Client: The target is EsiB, a secretory immunoglobulin A-binding protein from Acidithiobacillus thiooxidans, or possibly one domain of it: MNKLVKWAHAGDPAAENALGVHYFYGRGIPKNQQKADIWFRKSAESGNANGAFHLAFAYNFGEGVPTNTHKAVYWWQQSAKDRKK

The starting antibody Fv is: VH: EVQLQESGPSLVKPSQTLSLTCSVTGDSVSDHPWSWIRKFPGNKLEYMGYINSSGNTNYHPSLKSRISITRDTSKNQYYLQLNSVTTEDTATYYCARILEDYWGQGTSVTVSS VL: DIVLTQSPATLSVTPGDSVSLSCRASQSLINLLHWYQQKSHESPRLLIKYATQSMSGIPSRFSGSGSGTDFTLSINSVETEDFGMYFCQQLLTNNMTFGGGTKLEIK

The predicted pose of the binder on its target:
């Protein structure tokens, strides 16, 4: 957890995605879907396909953000560009 | 392992409300969207709707006036209510975790006088 | 609404044959399509996620291909346990539409 948080704050895209997952499920920290989506966005904007996947999921199903199908499609497309996860 | 099981009546009269329960083990209903799907005679599947991890719902437009999906996180269950049923609602009803490989066994519901 | 058209409606084959099942979408799904198998008296079983990714434990004779609007499920050397219904499902919109299915049956 502490190493993960350090790496996420240092901007590592995989660590940003992993920290988002911890917030999403409340694993080792209190569950917080809004914070999860913040970290998924950081990861997605850094080109991480898993972060883009989770952000698209969040927009599609209204998980921690209001539903937005246009943003969901955009981030699905970004996730599909990198199939190596 | 994640397991889902449907329960409820197998026979419902026209104009009544169909009520089904999905009991979830191995996962939490507060962690994912959870869905209801039905299969009509003739092997047609219809996605009915879901309840997300915050308790918000989305319903198939054709059902929106009659359907309600709710949950009880303390029992780790979620529910389907379908109002004003007709014989066209006769189907096998499944609960499922959205985007995952976990389905209940299905429960057959007949709507008949 | 997205329409998924599965063809053929019924496919009659002898065990050992290789077959392809088609799913065509009324608009691009990118890769957001799942394939399911449903045998008699069973629940649907997810075979292929995101058009091409086989689920753990699925026999290697099953494979998925395609993107956009044209998707294919291939079964190399059909076995007797493979007979049943096959459905595609789109994941692009919240309606999560299913195709009408293909029945794979013994000739």
């Amino acid at each position: 957890m502490n190493k993960l948080v350090k790496w996420a704050h240092a901007g590592d895209p995989a660590a940003e995605n992993a920290l988002g997952v911890h917030y999403f499920y409340g694993r080792g920290i209190p569950k917080n879907q809004q914070k999860a989506d913040i970290w998924f966005r950081k990861s997605a904007e850094s080109g991480n396909a898993n972060g883009a996947f989770h952000l698209a999921f969040a927009y599609n199903f209204g998980e921690g953000v209001p539903t937005n199908t246009h943003k969901a499609v955009y981030w699905w497309q970004q996730s599909a560009k990198d199939r190596k996860k | 392992e994640v397991q889902l099981q449907e329960s409820g009546p197998s026979l419902v009269k026209p104009s009544q409300t169909l009520s089904l329960t999905c009991s979830v083990t191995g996962d939490s209903v507060s962690d994912h969207p959870w869905s209801w799907i039905r299969k009509f005679p003739g092997n047609k599947l219809e996605y009915m709707g879901y309840i997300n991890s915050s308790g918000n719902t989305n319903y198939h437009p054709s059902l929106k006036s009659r359907i309600s999906i709710t949950r009880d996180t303390s029992k780790n269950q979620y529910y389907l209510q379908l109002n004003s049923v007709t014989t066209e609602d006769t189907a096998t009803y499944y609960c499922a975790r959205i985007l995952e490989d976990y389905w209940g066994q299905g429960t057959s519901v007949t709507v008949s006088s | 609404d997205i329409v998924l058209t599965q063809s053929p409606a019924t496919l009659s084959v002898t065990p050992g044959d290789s077959v392809s099942l088609s799913c065509r979408a009324s608009q691009s799904l990118i890769n957001l399509l799942h394939w399911y198998q449903q045998k008699s008296h069973e629940s649907p079983r997810l075979l292929i996620k995101y058009a091409t990714q086989s689920m753990s434990g699925i026999p290697s004779r099953f494979s998925g291909s395609g993107s956009g609007t044209d998707f294919t499920l291939s079964i190399n050397s059909v076995e007797t346990e493979d007979f049943g219904m096959y459905f595609c499902q789109q994941l692009l919109t919240n309606n999560m539409t299913f195709g009408g299915g293909t029945k794979l049956e013994i000739k």

How does it sit?

Consultant: With each chain numbered sequentially, heavy Pro33, Tyr50, Ile98 and Leu99 and light Met96 surround target Phe61. Heavy Asn52 and Ser53 hydrogen-bond to the target stretch from Phe61 to Glu63, while the light chain meets target Phe53, Asn60 and Trp76. All structures and binding outcomes here are computed predictions, not measurements.

Client: The first step is light p.Tyr50Phe + light p.Asn94Lys. The tyrosine rests on target Phe53, and the asparagine hydrogen-bonds to target Asn60. What happens?

Consultant: The pair is predicted to be neutral, so the start remains the baseline, the best design so far. Light Phe50 touches target Phe53 and Trp76, while light Lys94 trades the hydrogen bonds for contact with target Thr67. Gains and losses may cancel.

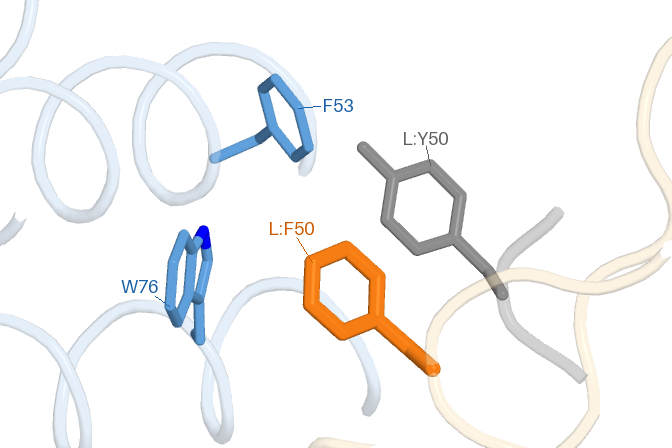
Light p.Tyr50Phe beside target Phe53 and Trp76, with the old side chain gray, the new one orange and target residues blue. Dashes in these pictures mark polar contacts in a single prediction; only those that persist from model to model count as bonds in the text.

Client: What about heavy p.Glu100Asp + heavy p.Asp101Pro? Neither original CDR-H3 residue has a steady target contact.

Consultant: The modelled interaction gets much stronger, and this becomes the baseline. Neither new residue holds a steady contact either. Elsewhere, light Ile30 gains target Trp76, and light Asn94 gains target Phe61 but loses a hydrogen bond to Asn60; heavy Leu99 leaves target Phe61. These shifts hardly explain the gain. Loop shape may matter, but neither substitution can be credited alone.

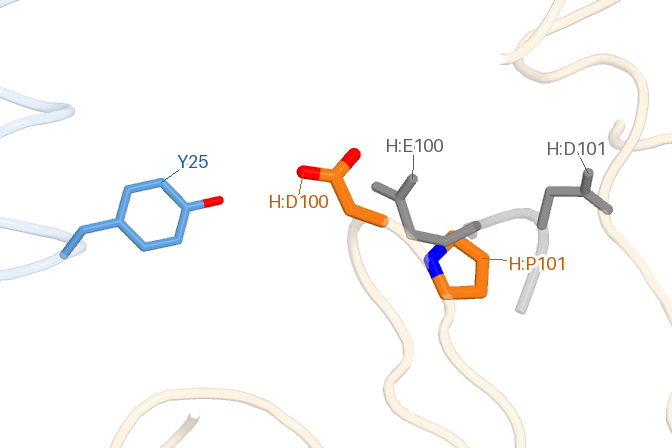
Heavy p.Glu100Asp + heavy p.Asp101Pro, shown with target Tyr25.

Client: On that baseline, consider heavy p.His32Phe + heavy p.Leu99Asp. The histidine touches target Tyr25, and the leucine target Phe53 and Phe57.

Consultant: This is predicted to bind worse and is dropped. Heavy Phe32 reaches target Phe24 and Tyr25, but heavy Asp99 keeps only Phe57, and light Asn94 loses its hydrogen bond and its contact with target Phe61. A carboxylate beside aromatic rings may be costly.

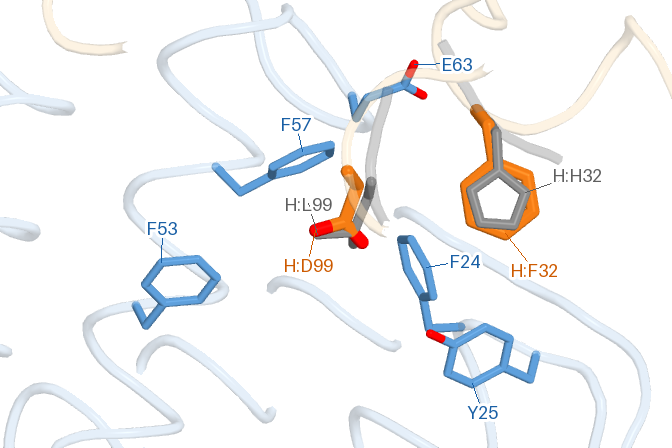
Heavy p.His32Phe + heavy p.Leu99Asp among target Phe24, Tyr25, Phe53 and Phe57.

Client: Heavy Asn52, in CDR-H2, hydrogen-bonds to the backbone of target Phe61 and Gly62. How does heavy p.Asn52Arg fare?

Consultant: It is predicted to be strongly deleterious, so the baseline stands. No reliable bound arrangement emerges. Arginine may be too long to make those close backbone bonds.

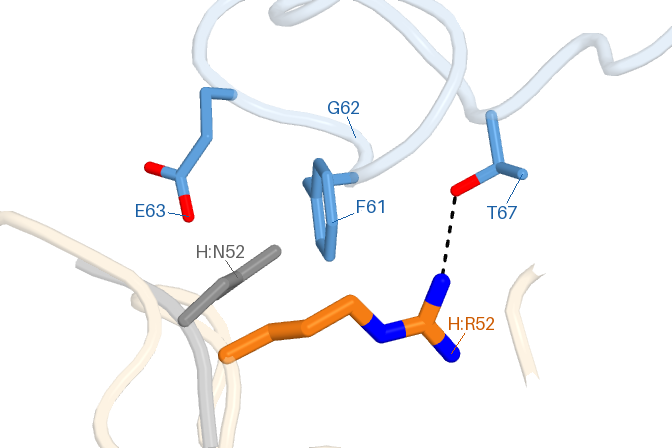
Heavy p.Asn52Arg with target Phe61, Gly62, Glu63 and Thr67.

Client: Next is heavy p.Ile98Phe + light p.Leu32Lys. The isoleucine lies against target Phe61, the leucine against target Trp76.

Consultant: The pair is predicted to diminish binding and is set aside. Heavy Phe98 adds target Phe57 and light Lys32 adds target Phe53, but heavy Pro33 loses target Phe57, Phe61 and Glu63. The larger ring may displace that proline, or the lysine's charge may suit its surroundings poorly.

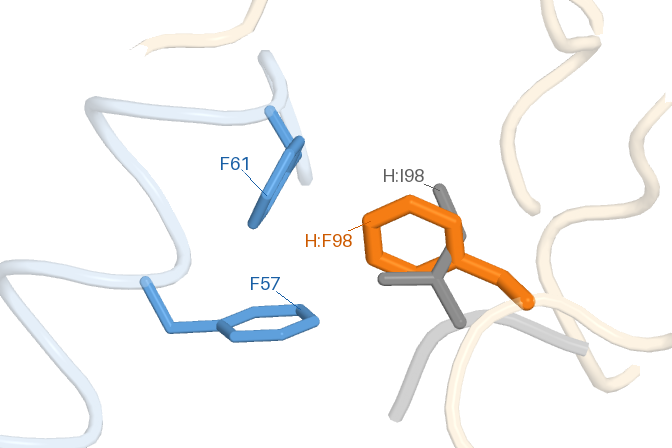
Heavy p.Ile98Phe beside target Phe57 and Phe61.

Client: And heavy p.Asn52Ser, replacing the asparagine that bonds to the target backbone?

Consultant: The modelled interaction gets much weaker, so asparagine stays. Serine only grazes target Phe61, Gly62 and Glu63, although heavy Asn56 picks up a bond to the Gly62 backbone. With arginine also disfavored, the position probably needs asparagine's particular reach and amide group.

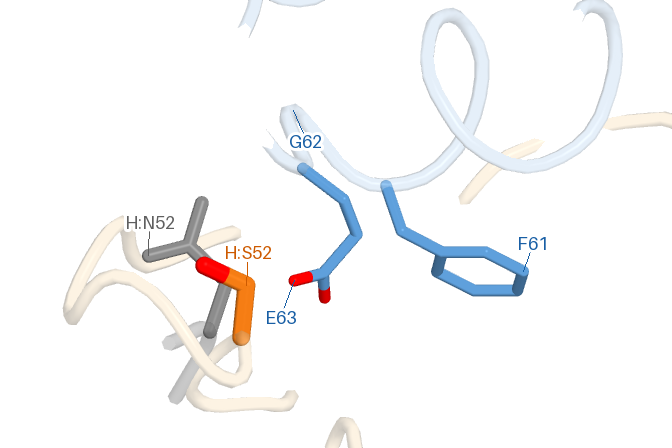
Heavy p.Asn52Ser beside target Phe61, Gly62 and Glu63.

Client: Take heavy p.Asp31Ser + light p.Leu32Glu. The aspartate forms a salt bridge with target Lys31, and the leucine meets target Trp76.

Consultant: That is predicted to bind far worse and is discarded. Heavy Ser31 merely brushes target Lys31, while light Glu32 still contacts target Trp76. The lost bridge or the acid against the indole ring could be responsible; this step cannot separate them.

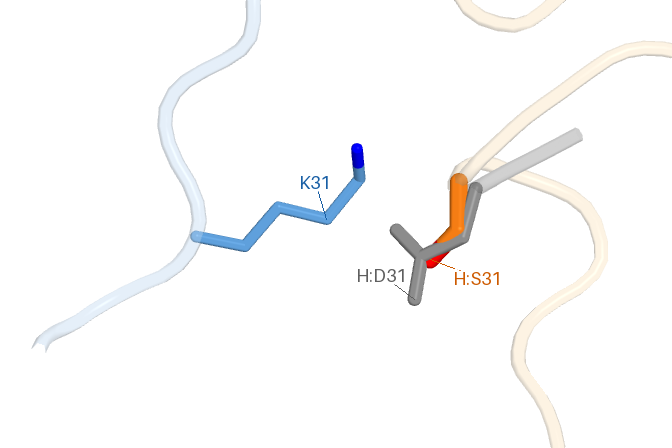
Heavy p.Asp31Ser with target Lys31.

Client: What of heavy p.Tyr50Thr + light p.Asn94Ser? Both original residues touch target Phe61, and the asparagine also bonds to the backbone of target Asn60.

Consultant: They are predicted to diminish binding sharply, and neither is kept. The complex is too uncertain to assign contacts. Shrinking both side chains plausibly strips support from around target Phe61.

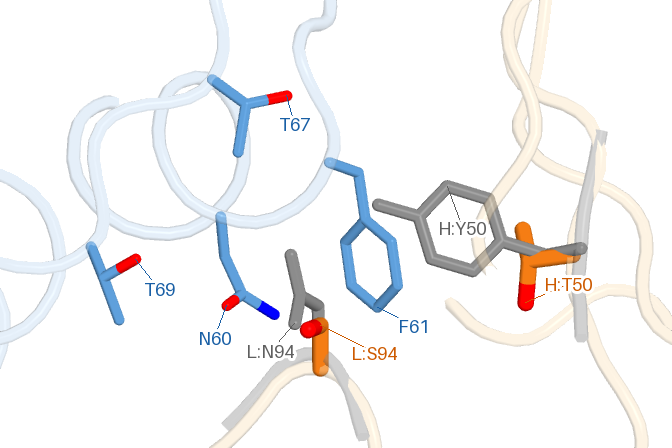
Heavy p.Tyr50Thr + light p.Asn94Ser with target Asn60, Phe61, Thr67 and Thr69.

Client: How about heavy p.Asn52Tyr, again where asparagine holds the backbone of target Phe61 and Gly62?

Consultant: It is predicted to be strongly deleterious, leaving the baseline unchanged. There is no dependable placement, but a bulky ring presumably cannot reproduce the amide's bonding geometry.

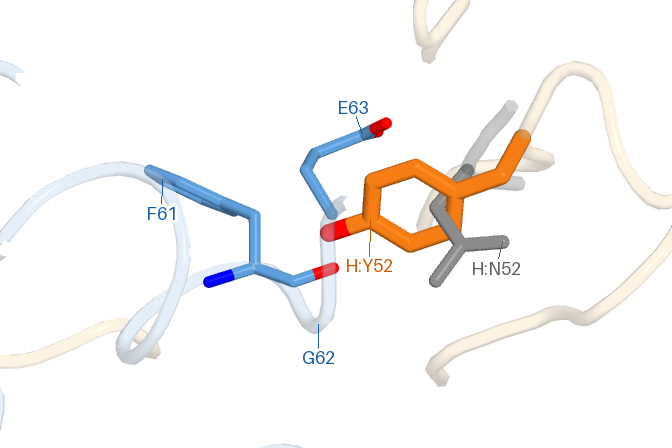
Heavy p.Asn52Tyr laid onto the baseline's pose, with target Phe61, Gly62 and Glu63.

Client: Then light p.Asn94Leu alone? This CDR-L3 asparagine bonds to the backbone of target Asn60 and leans on target Phe61.

Consultant: It is predicted to bind worse and is not retained. Leucine touches target Asn60 and Thr69, without the bond or the Phe61 contact. Lysine also lacks that bond in the earlier neutral pair, so polarity may matter here more than the bond itself.

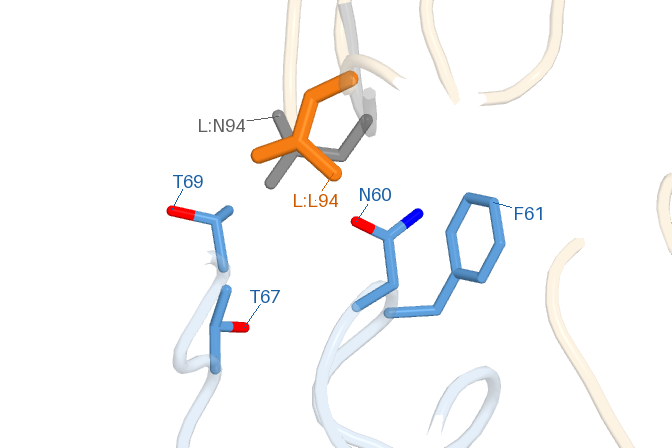
Light p.Asn94Leu among target Asn60, Phe61, Thr67 and Thr69.

Client: Now heavy p.Ser53Leu + heavy p.Ile98Leu. The serine hydrogen-bonds to target Glu63, and the isoleucine contacts target Phe61.

Consultant: The modelled interaction gets far weaker, and the pair is dropped. No trustworthy pose shows why. Losing the serine hydroxyl is a plausible cause, though altered branching beside target Phe61 could contribute.

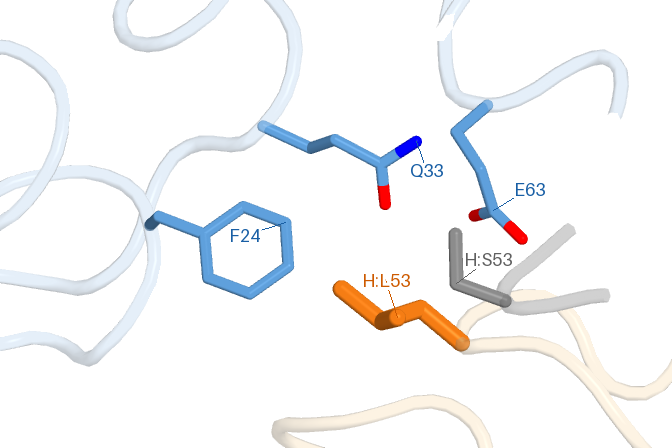
Heavy p.Ser53Leu with target Phe24, Gln33 and Glu63.

Client: And light p.Leu91Ile + light p.Met96Thr? The leucine skims target Asn60, while the methionine sits against target Phe61.

Consultant: This is predicted to be neutral, so the baseline holds. Light Ile91 remains a marginal contact, and light Thr96 has no steady partner. The methionine's contact therefore seems dispensable.

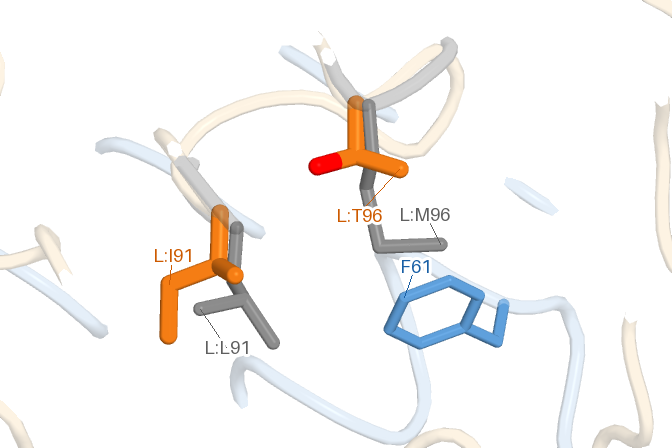
Light p.Leu91Ile + light p.Met96Thr with target Phe61.

Client: What does heavy p.Asp31Asn do, at the CDR-H1 salt bridge to target Lys31?

Consultant: It is predicted to bind about equally and is not adopted. Asparagine makes only glancing contact with target Phe24, Tyr25 and Lys31. The bridge thus appears inessential, which casts suspicion on light Glu32 in the earlier pair, although serine need not behave like asparagine.

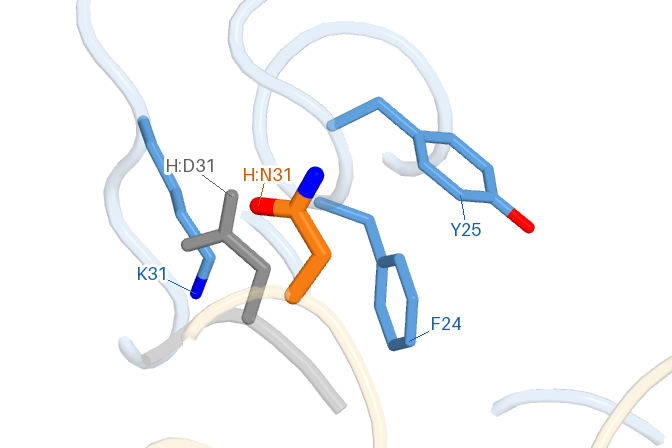
Heavy p.Asp31Asn beside target Phe24, Tyr25 and Lys31.

Client: Consider heavy p.Asp31Glu + heavy p.Tyr50Lys, changing the partners of target Lys31 and Phe61 respectively.

Consultant: The pair is predicted to bind much worse and is rejected. Its contacts cannot be placed with confidence. Both steps that remove heavy Tyr50 fare badly, suggesting its ring matters, but neither isolates it.

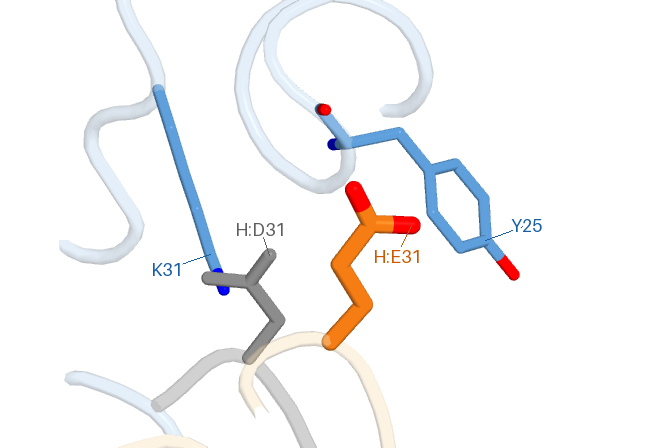
Heavy p.Asp31Glu with target Tyr25 and Lys31.

Client: What about light p.Leu32Val, at the CDR-L1 contact with target Trp76?

Consultant: It is predicted to boost binding and becomes the baseline. Valine keeps that contact. Light Tyr50 also reaches target Trp76, heavy Ile98 gains target Phe57, and the light Leu91 backbone bonds to target Asn60, while heavy His32 loses target Tyr25. A smaller nonpolar side chain may let its neighbors settle closer.

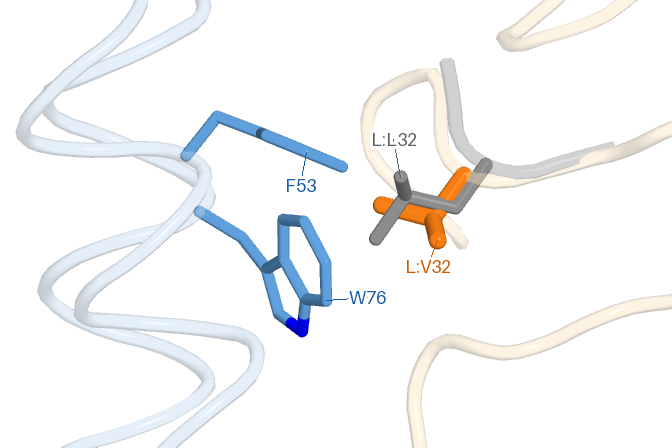
Light p.Leu32Val beside target Phe53 and Trp76.

Client: Which design comes out best overall?

Consultant: The one carrying heavy p.Glu100Asp + heavy p.Asp101Pro + light p.Leu32Val: VH: EVQLQESGPSLVKPSQTLSLTCSVTGDSVSDHPWSWIRKFPGNKLEYMGYINSSGNTNYHPSLKSRISITRDTSKNQYYLQLNSVTTEDTATYYCARILDPYWGQGTSVTVSS VL: DIVLTQSPATLSVTPGDSVSLSCRASQSLINVLHWYQQKSHESPRLLIKYATQSMSGIPSRFSGSGSGTDFTLSINSVETEDFGMYFCQQLLTNNMTFGGGTKLEIK

It is predicted to bind far better than the start, with moderate confidence in the interface. In this model, heavy Asp100 also hydrogen-bonds to target Tyr25.

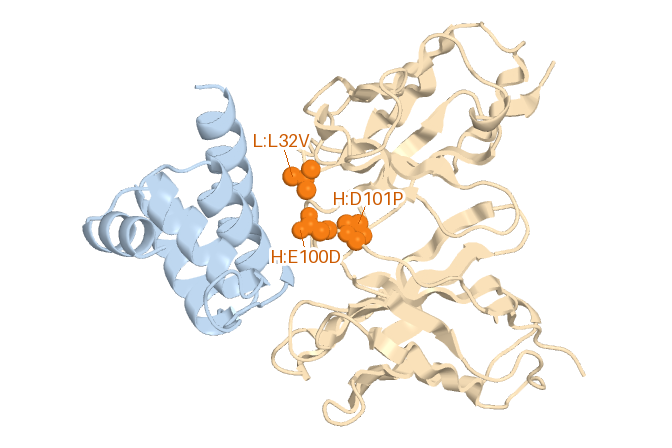
The final complex, with the target pale blue, the binder pale orange and side chains that differ from the start as orange spheres.

Client: So what does this target want from a binder?

Consultant: The predictions favor nonpolar and aromatic cover for its rings: heavy Pro33, Tyr50, Ile98 and Leu99 around target Phe57 and Phe61, and a compact light Val32 against target Trp76. They favor heavy Asn52 for backbone hydrogen bonds, probably heavy Ser53 for target Glu63, polar light Asn94 beside target Asn60, and heavy Asp100 with Pro101 in CDR-H3. The heavy Asp31 salt bridge and the light Met96 contact look optional. They disfavor arginine, serine or tyrosine at heavy 52 and leucine at light 94. Less certainly, since the evidence comes from pairs, they disfavor removing the heavy Tyr50 ring, enlarging heavy 98, or placing charge at heavy 99 or light 32.